Client: My target is a DUF6970 domain-containing protein from Bacteroidota: MKYILLMSAGLMIFAACNKSGKITGGSACIKGKVTDFRSGTEICSSGATVKQYTFQSQNVYVFDQGTCGADFARPVLHENCDTLGFLGGIAGNGAINGQHFYDNATYVSTIWSN

My starting antibody Fv is: VH: QVQLVQSGAEVKKPGSSVKVSCKASGYKMFLPFMHWVRQAPGQGLEWIGYIFLFADYTEYNQKFKDKATITADESTNTAYMELSSLRSEDTAVYYCAREDTSGFYWGQGTLVTVSS VL: DIQMTQSPSTLSASVGDRVTITCSASSSVGSPHWYQQKPGKAPKLLIYTKSKLDSGVPARFSGSGSGTEFTLTISSLQPDDFATYYCHQSDNFLWTFGQGTKVEVK

The two are predicted to dock like this:
Amino acid sequence: MKYILLMSAGLMIFAACNKSGKITGGSACIKGKVTDFRSGTEICSSGATVKQYTFQSQNVYVFDQGTCGADFARPVLHENCDTLGFLGGIAGNGAINGQHFYDNATYVSTIWSN
Amino acid sequence: QVQLVQSGAEVKKPGSSVKVSCKASGYKMFLPFMHWVRQAPGQGLEWIGYIFLFADYTEYNQKFKDKATITADESTNTAYMELSSLRSEDTAVYYCAREDTSGFYWGQGTLVTVSS
Amino acid sequence: DIQMTQSPSTLSASVGDRVTITCSASSSVGSPHWYQQKPGKAPKLLIYTKSKLDSGVPARFSGSGSGTEFTLTISSLQPDDFATYYCHQSDNFLWTFGQGTKVEVK
């Protein structure tokens, strides 16, 4: 994938542009989920991320749309693409299976960002 | 403007099924939660469940687990709720509702009447 | 399952009265929400996350509380405020509603 800054056109350049980051990790199904996520119209044009953590001795992935407007919940997926739960939302959920996620997860890497 | 537009009223016989639709505009349904809620005549609000389409995930109130099936179609930006084995006590207004960090957005409601 | 219990079930009031509705949760909840509903209409969000007014909601509405006990207050009841009110909790995206409080003309 080419890394090209497309500053030549204003409107819709993002609709025609490549996403800014490579997908640098995750299983095949996680990479597919990242591809779907980054093509969504509801995510921020910059500041969206997919981050890998170790949680309960497993690889998990947090999908974050960014902070450009109304936030949605951040899904937490297992390496096999099963949904483990959701962080945030209007109630501010921080727990997955009754255990506070960020107190018990170890950051590994950011596998994609824009 | 976020808008949720539901399908029209239905009259059904006991034992049949019904599928209520909820079309979203002003946002894509892909990322937010879409909930379903019912209200029987003169009664309060009961939560049925939700779908989070990106994660292919549904969750149900245990009371409705064998009654309701929630689905969505990303290409039409439409959520659905199907009720099976209808009984007279399923007569209610059924609402779809979106949840995100900016608030809760409700459809206009769909009256489902179950009578012989 | 978190159970939400509203009190009172019915409240008779006059224009200008201060109206207070309470909502008790069976276990500690985050920041609940409050709705107004009129006959034949969808619920209308008034207050979200305990005390934040939704856009266009008059300042006479306020919310407070913590833990398991929450209140909705109407500081001076207006004719448009005769309706049914619901509390709502959304912790972990699992919704529960109070049974409702009908505010009717005295």

Where do they meet?

Consultant: The structures and outcomes here are all computed, and none has been tested experimentally. Numbering is sequential along each chain; binder residues carry VH or VL, and the rest are the target's.

VH Phe54 sits against Phe37, Phe63 and Pro75. VH Phe33, VH Phe52, VH Tyr57 and VL Phe93 gather around Phe86 on a target strand. Among the target's loops, Ile90 meets both chains, Glu42 meets CDR-H1, and Asp71 hydrogen-bonds to VH Thr101. This design is our first template.

Client: What happens with VH Tyr27Asn and VL Thr49Tyr?

Consultant: Predicted affinity falls sharply. VL Tyr49 still touches Ile90, but VH Asn27 loses a glancing contact with Glu42, the pose shifts, and VH Lys28 loses its backbone hydrogen bond to Glu42. Either mutation could be responsible.

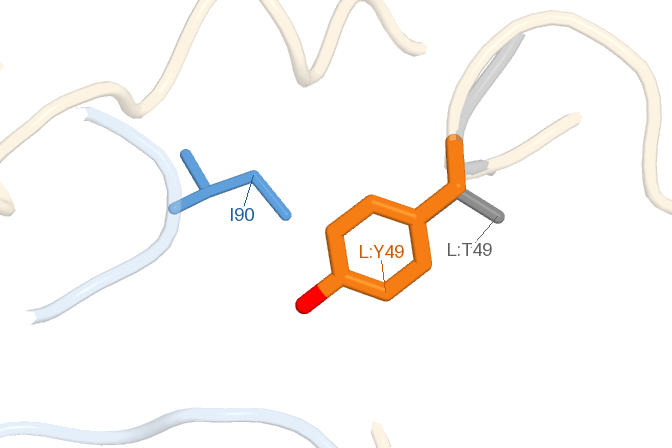
VL Thr49Tyr beside Ile90, with the old binder overlaid on the new pose, the old side chain gray, the new orange and target residues blue. Each close-up shows one of several predicted models, with close polar atoms joined by dashes; the text follows the consensus of the predictions, so the two can differ.

Client: And VH Tyr57Gly with VH Gly103Ala?

Consultant: This step is predicted to impair binding. Glycine removes the CDR-H2 ring lying against Thr83 and Phe86, which probably costs useful packing. VH Ala103 makes no lasting contact, and several VH contacts with Phe72 disappear.

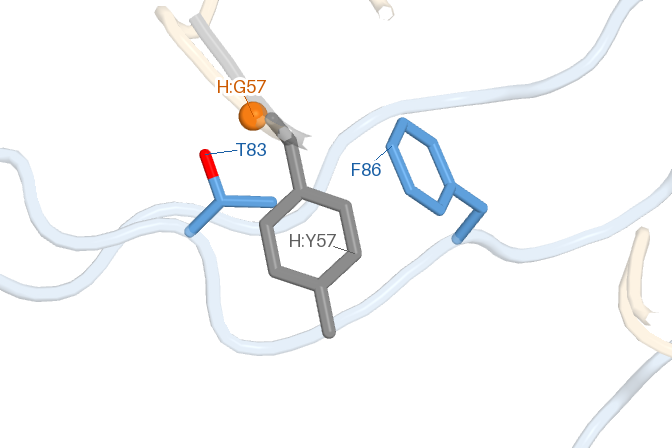
VH Tyr57Gly with target Thr83 and Phe86.

Client: What about VH Phe54His and VL Ser90Arg?

Consultant: A large predicted loss, with no reliable pose to inspect. Histidine may be too polar for the patch around Phe37 and Phe63, or arginine too bulky where serine only grazes Ile90 and Ala91.

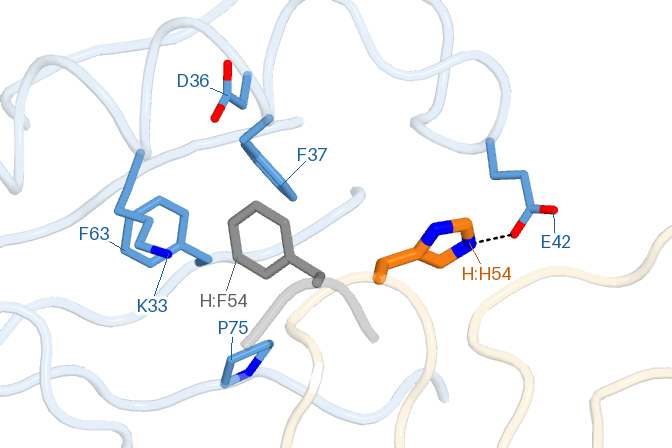
VH Phe54His with target Phe37, Phe63 and Pro75.

Client: How do VH Phe33Trp, VH Tyr50Phe and VH Glu99Asn fare?

Consultant: The design is predicted to bind much more weakly. VH Trp33 keeps Ala73 but loses Phe86, and VH Phe50 no longer brushes Phe86 either. VH Asn99 trades Ile90 packing for a hydrogen bond to Asp71 in a shifted pose, apparently a poor exchange for the lost hydrophobic contact.

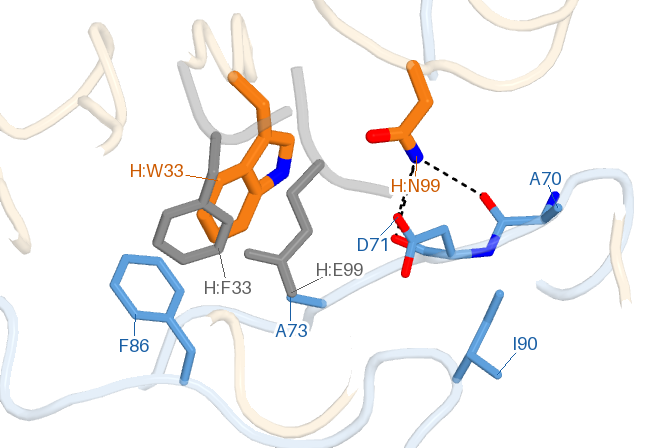
VH Phe33Trp and VH Glu99Asn with target Asp71, Ala73, Phe86 and Ile90.

Client: VH Phe33Arg with VH Phe54Leu?

Consultant: These are predicted to impair binding severely. The pose is uncertain, so I can only infer that a charge suits Ala73 and Phe86 poorly, or that leucine cannot replace the ring against Phe37.

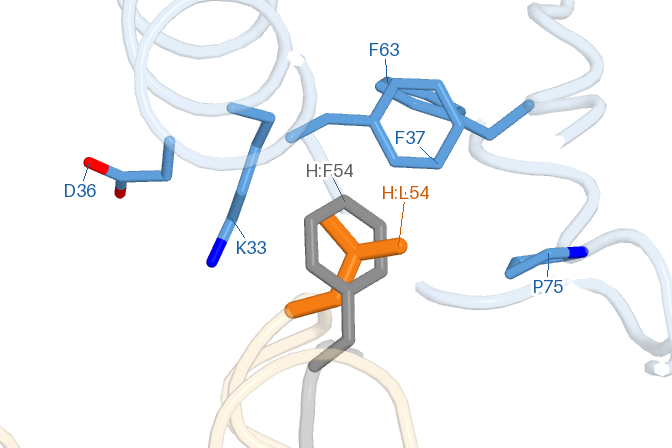
VH Phe54Leu with target Phe37, Phe63 and Pro75.

Client: What do VH Lys28Asn and VL Asp91Ile do?

Consultant: Predicted affinity is about level, so the template stays. VH Asn28 keeps the hydrogen bond to Glu42, which uses the backbone and so need not depend on lysine, and adds one to Thr41. VL Ile91 only skims Ala91 and Asn93.

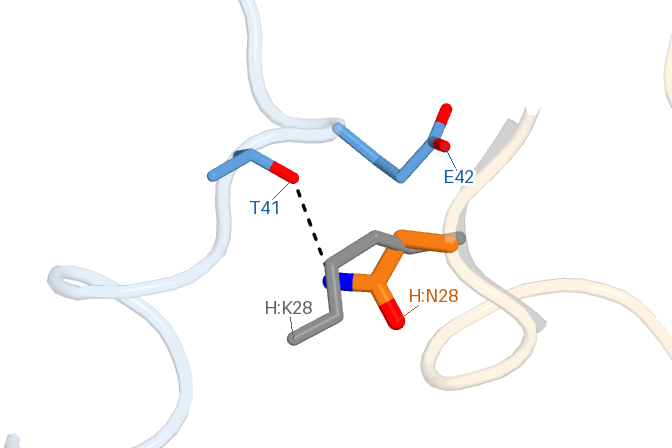
VH Lys28Asn with target Thr41 and Glu42.

Client: And VH Phe30Leu with VH Phe54Ala?

Consultant: Predicted affinity falls steeply. VH Ala54 gives up Phe37, Phe63 and Pro75 and merely grazes Gln65. The binder shifts, and although VH Leu30 reaches Glu42 and Phe72, that seems not to replace the missing ring.

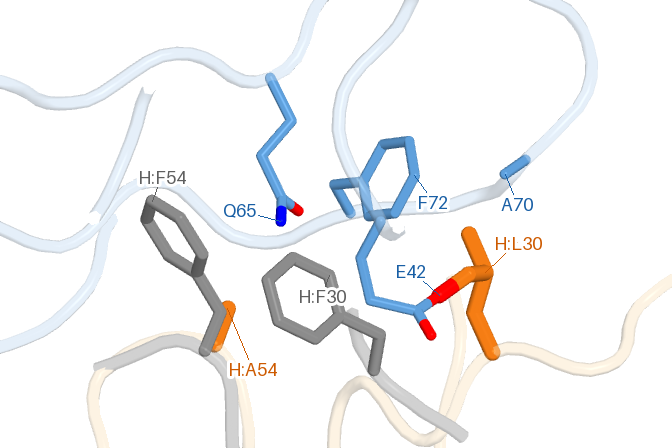
VH Phe54Ala and VH Phe30Leu near Glu42, Gln65 and Phe72, with the old binder overlaid on the new pose.

Client: What about VH Phe52Tyr, VH Ala55Val and VL Phe93Tyr?

Consultant: They are predicted to improve binding, and all three enter the template. VH Tyr52 keeps Pro75 and Phe86. VH Val55 gives up Phe86 and a backbone hydrogen bond to Thr83 but reaches Leu77, while VL Tyr93 loses Gly89. The new hydrophobic contact may help, though no mutation is isolated.

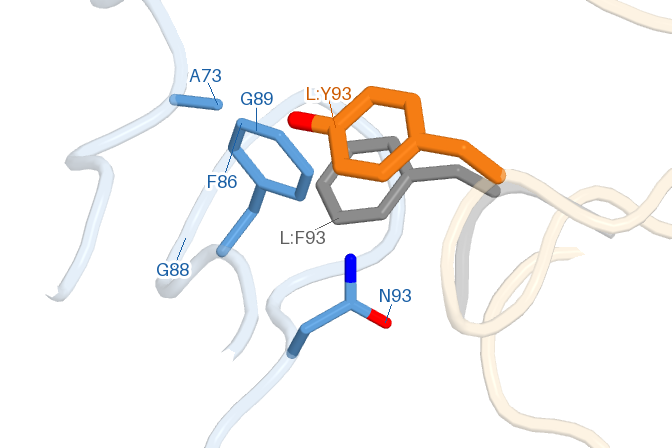
VL Phe93Tyr with target Ala73, Phe86 and Gly89.

Client: VH Arg98Gly with VH Phe104Tyr?

Consultant: That step brings a large predicted loss. Direct contacts do not explain it: VH position 98 has no lasting contact either way, and VH Tyr104 still meets Ile90. Glycine may loosen CDR-H3, since VH Thr101 lets go of Asp71.

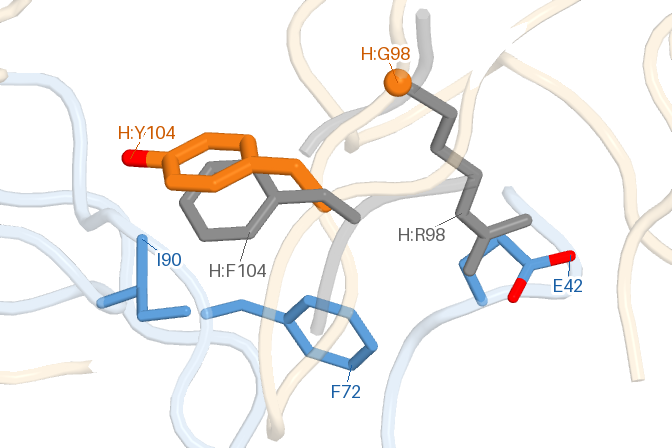
VH Phe104Tyr and VH Arg98Gly with target Glu42, Phe72 and Ile90.

Client: How about VH Tyr57Ile and VH Gly103Ala?

Consultant: Binding is predicted to be far weaker. VH Ile57 keeps Thr83 but swaps Phe86 for Pro75 as the pose moves, and VH Ala103 only brushes Ile90. The tyrosine may matter, but its glycine and isoleucine replacements both come with VH Gly103Ala, so the effects cannot be separated.

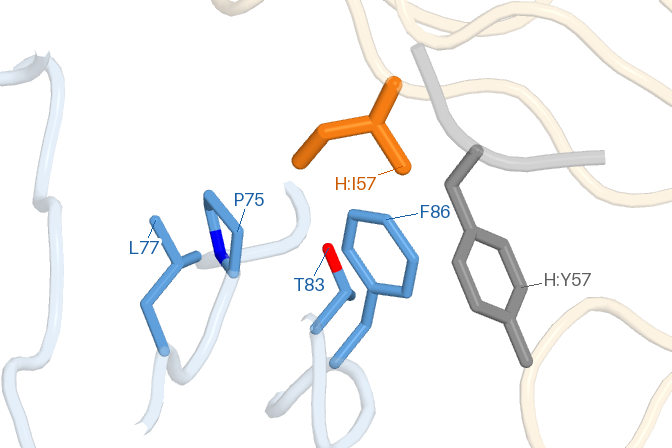
VH Tyr57Ile with target Pro75, Thr83 and Phe86.

Client: And VH Phe33Met with VH Phe54Trp?

Consultant: Predicted binding is essentially unchanged, and the template is kept. VH Trp54 covers Lys33, Phe37, Phe63 and Pro75, suggesting that this patch accepts another large hydrophobic ring. VH Met33 loses Ala73 but holds Phe86.

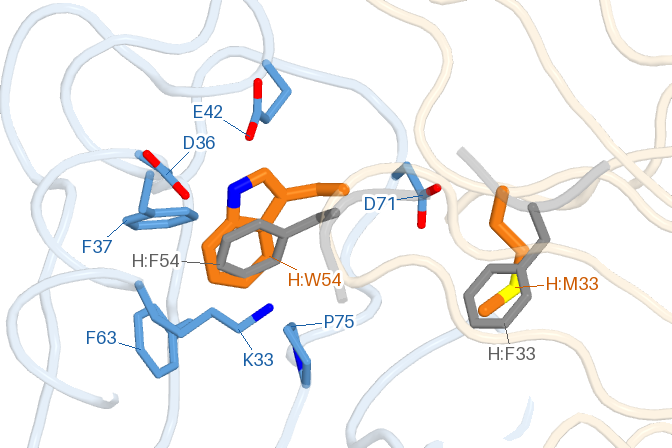
VH Phe54Trp and VH Phe33Met with target Lys33, Phe37, Phe63 and Pro75.

Client: What comes of VH Val55Met and VH Tyr57His?

Consultant: A steep fall in predicted affinity. VH Met55 reaches Phe63, Pro75 and Leu77, and VH His57 retains Thr83 and Phe86, so local contacts offer little explanation. Histidine may cover Phe86 less well, and farther away VH Thr101 loses its hydrogen bond to Asp71.

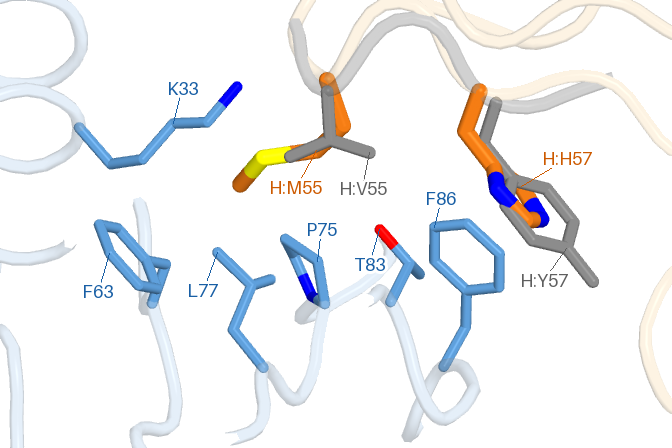
VH Val55Met and VH Tyr57His with target Phe63, Pro75, Leu77, Thr83 and Phe86.

Client: VH Phe54Pro with VH Phe104Val?

Consultant: This pair is predicted to impair binding greatly. VH Pro54 only skims Phe37 and Gln65, VH Val104 loses Ile90, and the pose shifts. The smaller side chains probably leave both hydrophobic patches less covered.

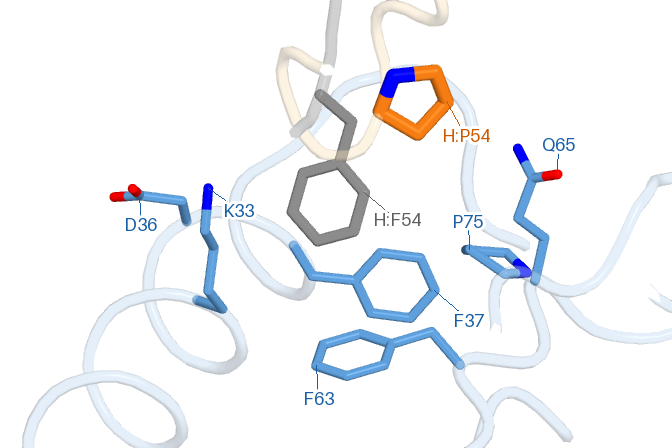
VH Phe54Pro with target Phe37, Phe63, Gln65 and Pro75.

Client: What about VH Leu31Arg and VL Asn92Thr?

Consultant: The predicted loss is large. VH Leu31 lies against Phe37, Glu42 and Phe72, whereas arginine meets only Gln65 and forms no salt bridge with Glu42. A nonpolar side chain seems better suited beside those rings. VL position 92 stays peripheral.

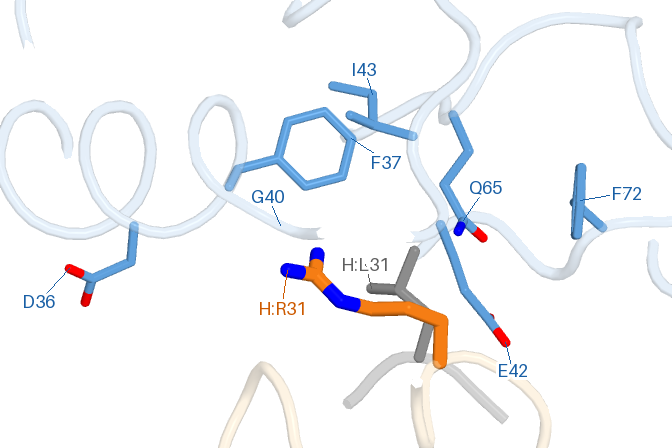
VH Leu31Arg with target Phe37, Glu42, Gln65 and Phe72.

Client: And VH Phe33Val, VH Phe54Gly and VL Ser90Val?

Consultant: The design is predicted to bind far more weakly, and no dependable pose emerges. Removing the rings that face Phe86 and Phe37 is a likely cause, though VL Val90 could also disturb the area near Ile90.

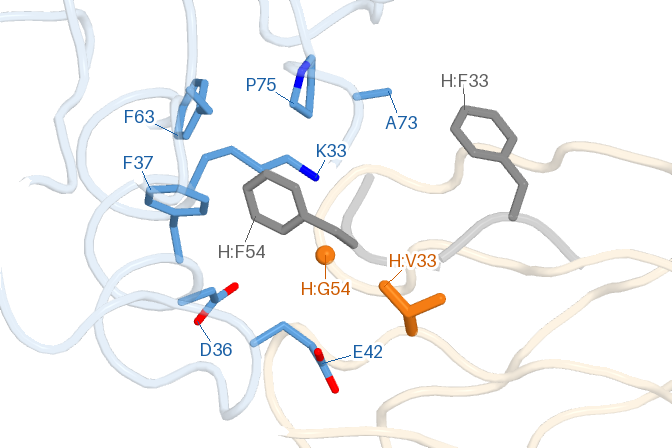
VH Phe54Gly and VH Phe33Val with target Phe37, Phe63, Ala73 and Pro75.

Client: How do VL Asp91Glu and VL Tyr93Phe fare?

Consultant: Predicted affinity rises, and both join the template. The restored VL Phe93 keeps Ala73 and Phe86 and regains Gly89, while VL Glu91, like the aspartate, only grazes Ala91. The ring may fit better without its hydroxyl, so the earlier predicted gain may have come despite VL Tyr93.

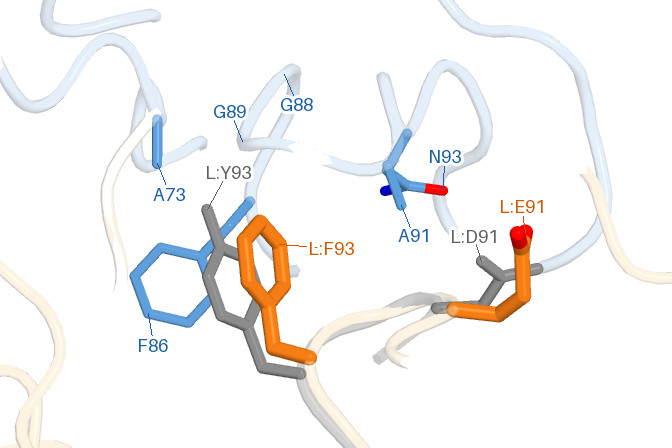
VL Tyr93Phe and VL Asp91Glu with target Ala73, Phe86, Gly89 and Ala91.

Client: VH Phe54Asp with VL Asn92Tyr?

Consultant: A severe predicted loss, leaving no trustworthy pose. Burying a carboxylate against Phe37, Phe63 and Pro75 should be costly, although the added bulk of VL Tyr92 near Asn93 may contribute.

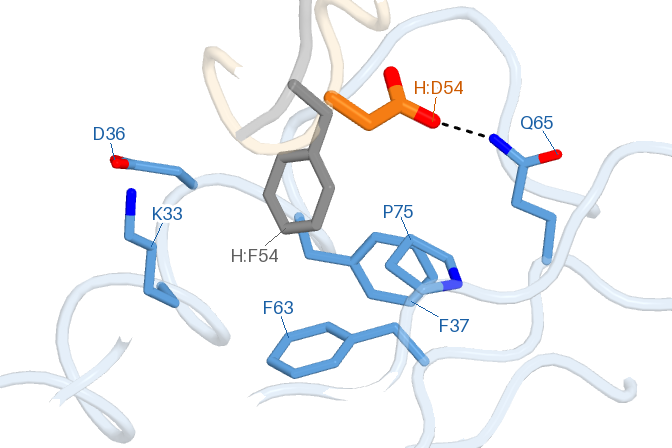
VH Phe54Asp with target Phe37, Phe63 and Pro75.

Client: What about VH Pro32His and VH Glu99Phe?

Consultant: This design is predicted to bind more tightly and becomes the template. VH His32 hydrogen-bonds to Glu42, where proline has no lasting contact. VH Phe99 offers Ile90 a nonpolar ring in place of a charge, although VH Phe104 loses its contact there. Either mutation could supply the gain.

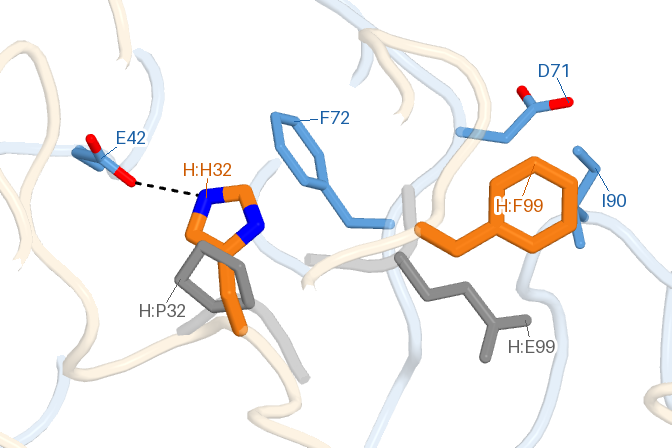
VH Glu99Phe and VH Pro32His with target Glu42 and Ile90.

Client: Which design is best overall?

Consultant: That last template: VH: QVQLVQSGAEVKKPGSSVKVSCKASGYKMFLHFMHWVRQAPGQGLEWIGYIYLFVDYTEYNQKFKDKATITADESTNTAYMELSSLRSEDTAVYYCARFDTSGFYWGQGTLVTVSS VL: DIQMTQSPSTLSASVGDRVTITCSASSSVGSPHWYQQKPGKAPKLLIYTKSKLDSGVPARFSGSGSGTEFTLTISSLQPDDFATYYCHQSENFLWTFGQGTKVEVK

It carries VH Pro32His, VH Phe52Tyr, VH Ala55Val, VH Glu99Phe and VL Asp91Glu. It is predicted to bind much more tightly than the start, with a confidently modelled interface.

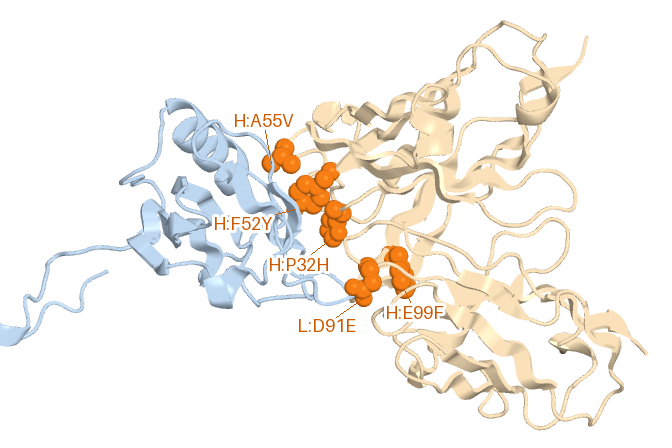
The final complex, with the target pale blue, the binder pale orange and side chains that differ from the start as orange spheres.

Client: So what does this target want from a binder?

Consultant: The predictions favor hydrophobic coverage with polar contacts alongside, though every step combines mutations, so individual preferences are inferred. VH position 54 suits phenylalanine or tryptophan against Phe37, Phe63 and Pro75, with nonpolar VH Leu31 nearby. Phe86 suits rings at VH positions 52 and 57 and VL position 93, with phenylalanine or methionine at VH position 33 and VH Val55 reaching Leu77. VH Phe99 complements Ile90. Hydrogen bonds run from VH His32 and the VH Lys28 backbone to Glu42, and from VH Thr101 to Asp71.

The predictions argue against small, aliphatic or polar replacements at VH position 54, arginine beside the hydrophobic patches, giving up VH Tyr57, and mutations that may loosen CDR-H3.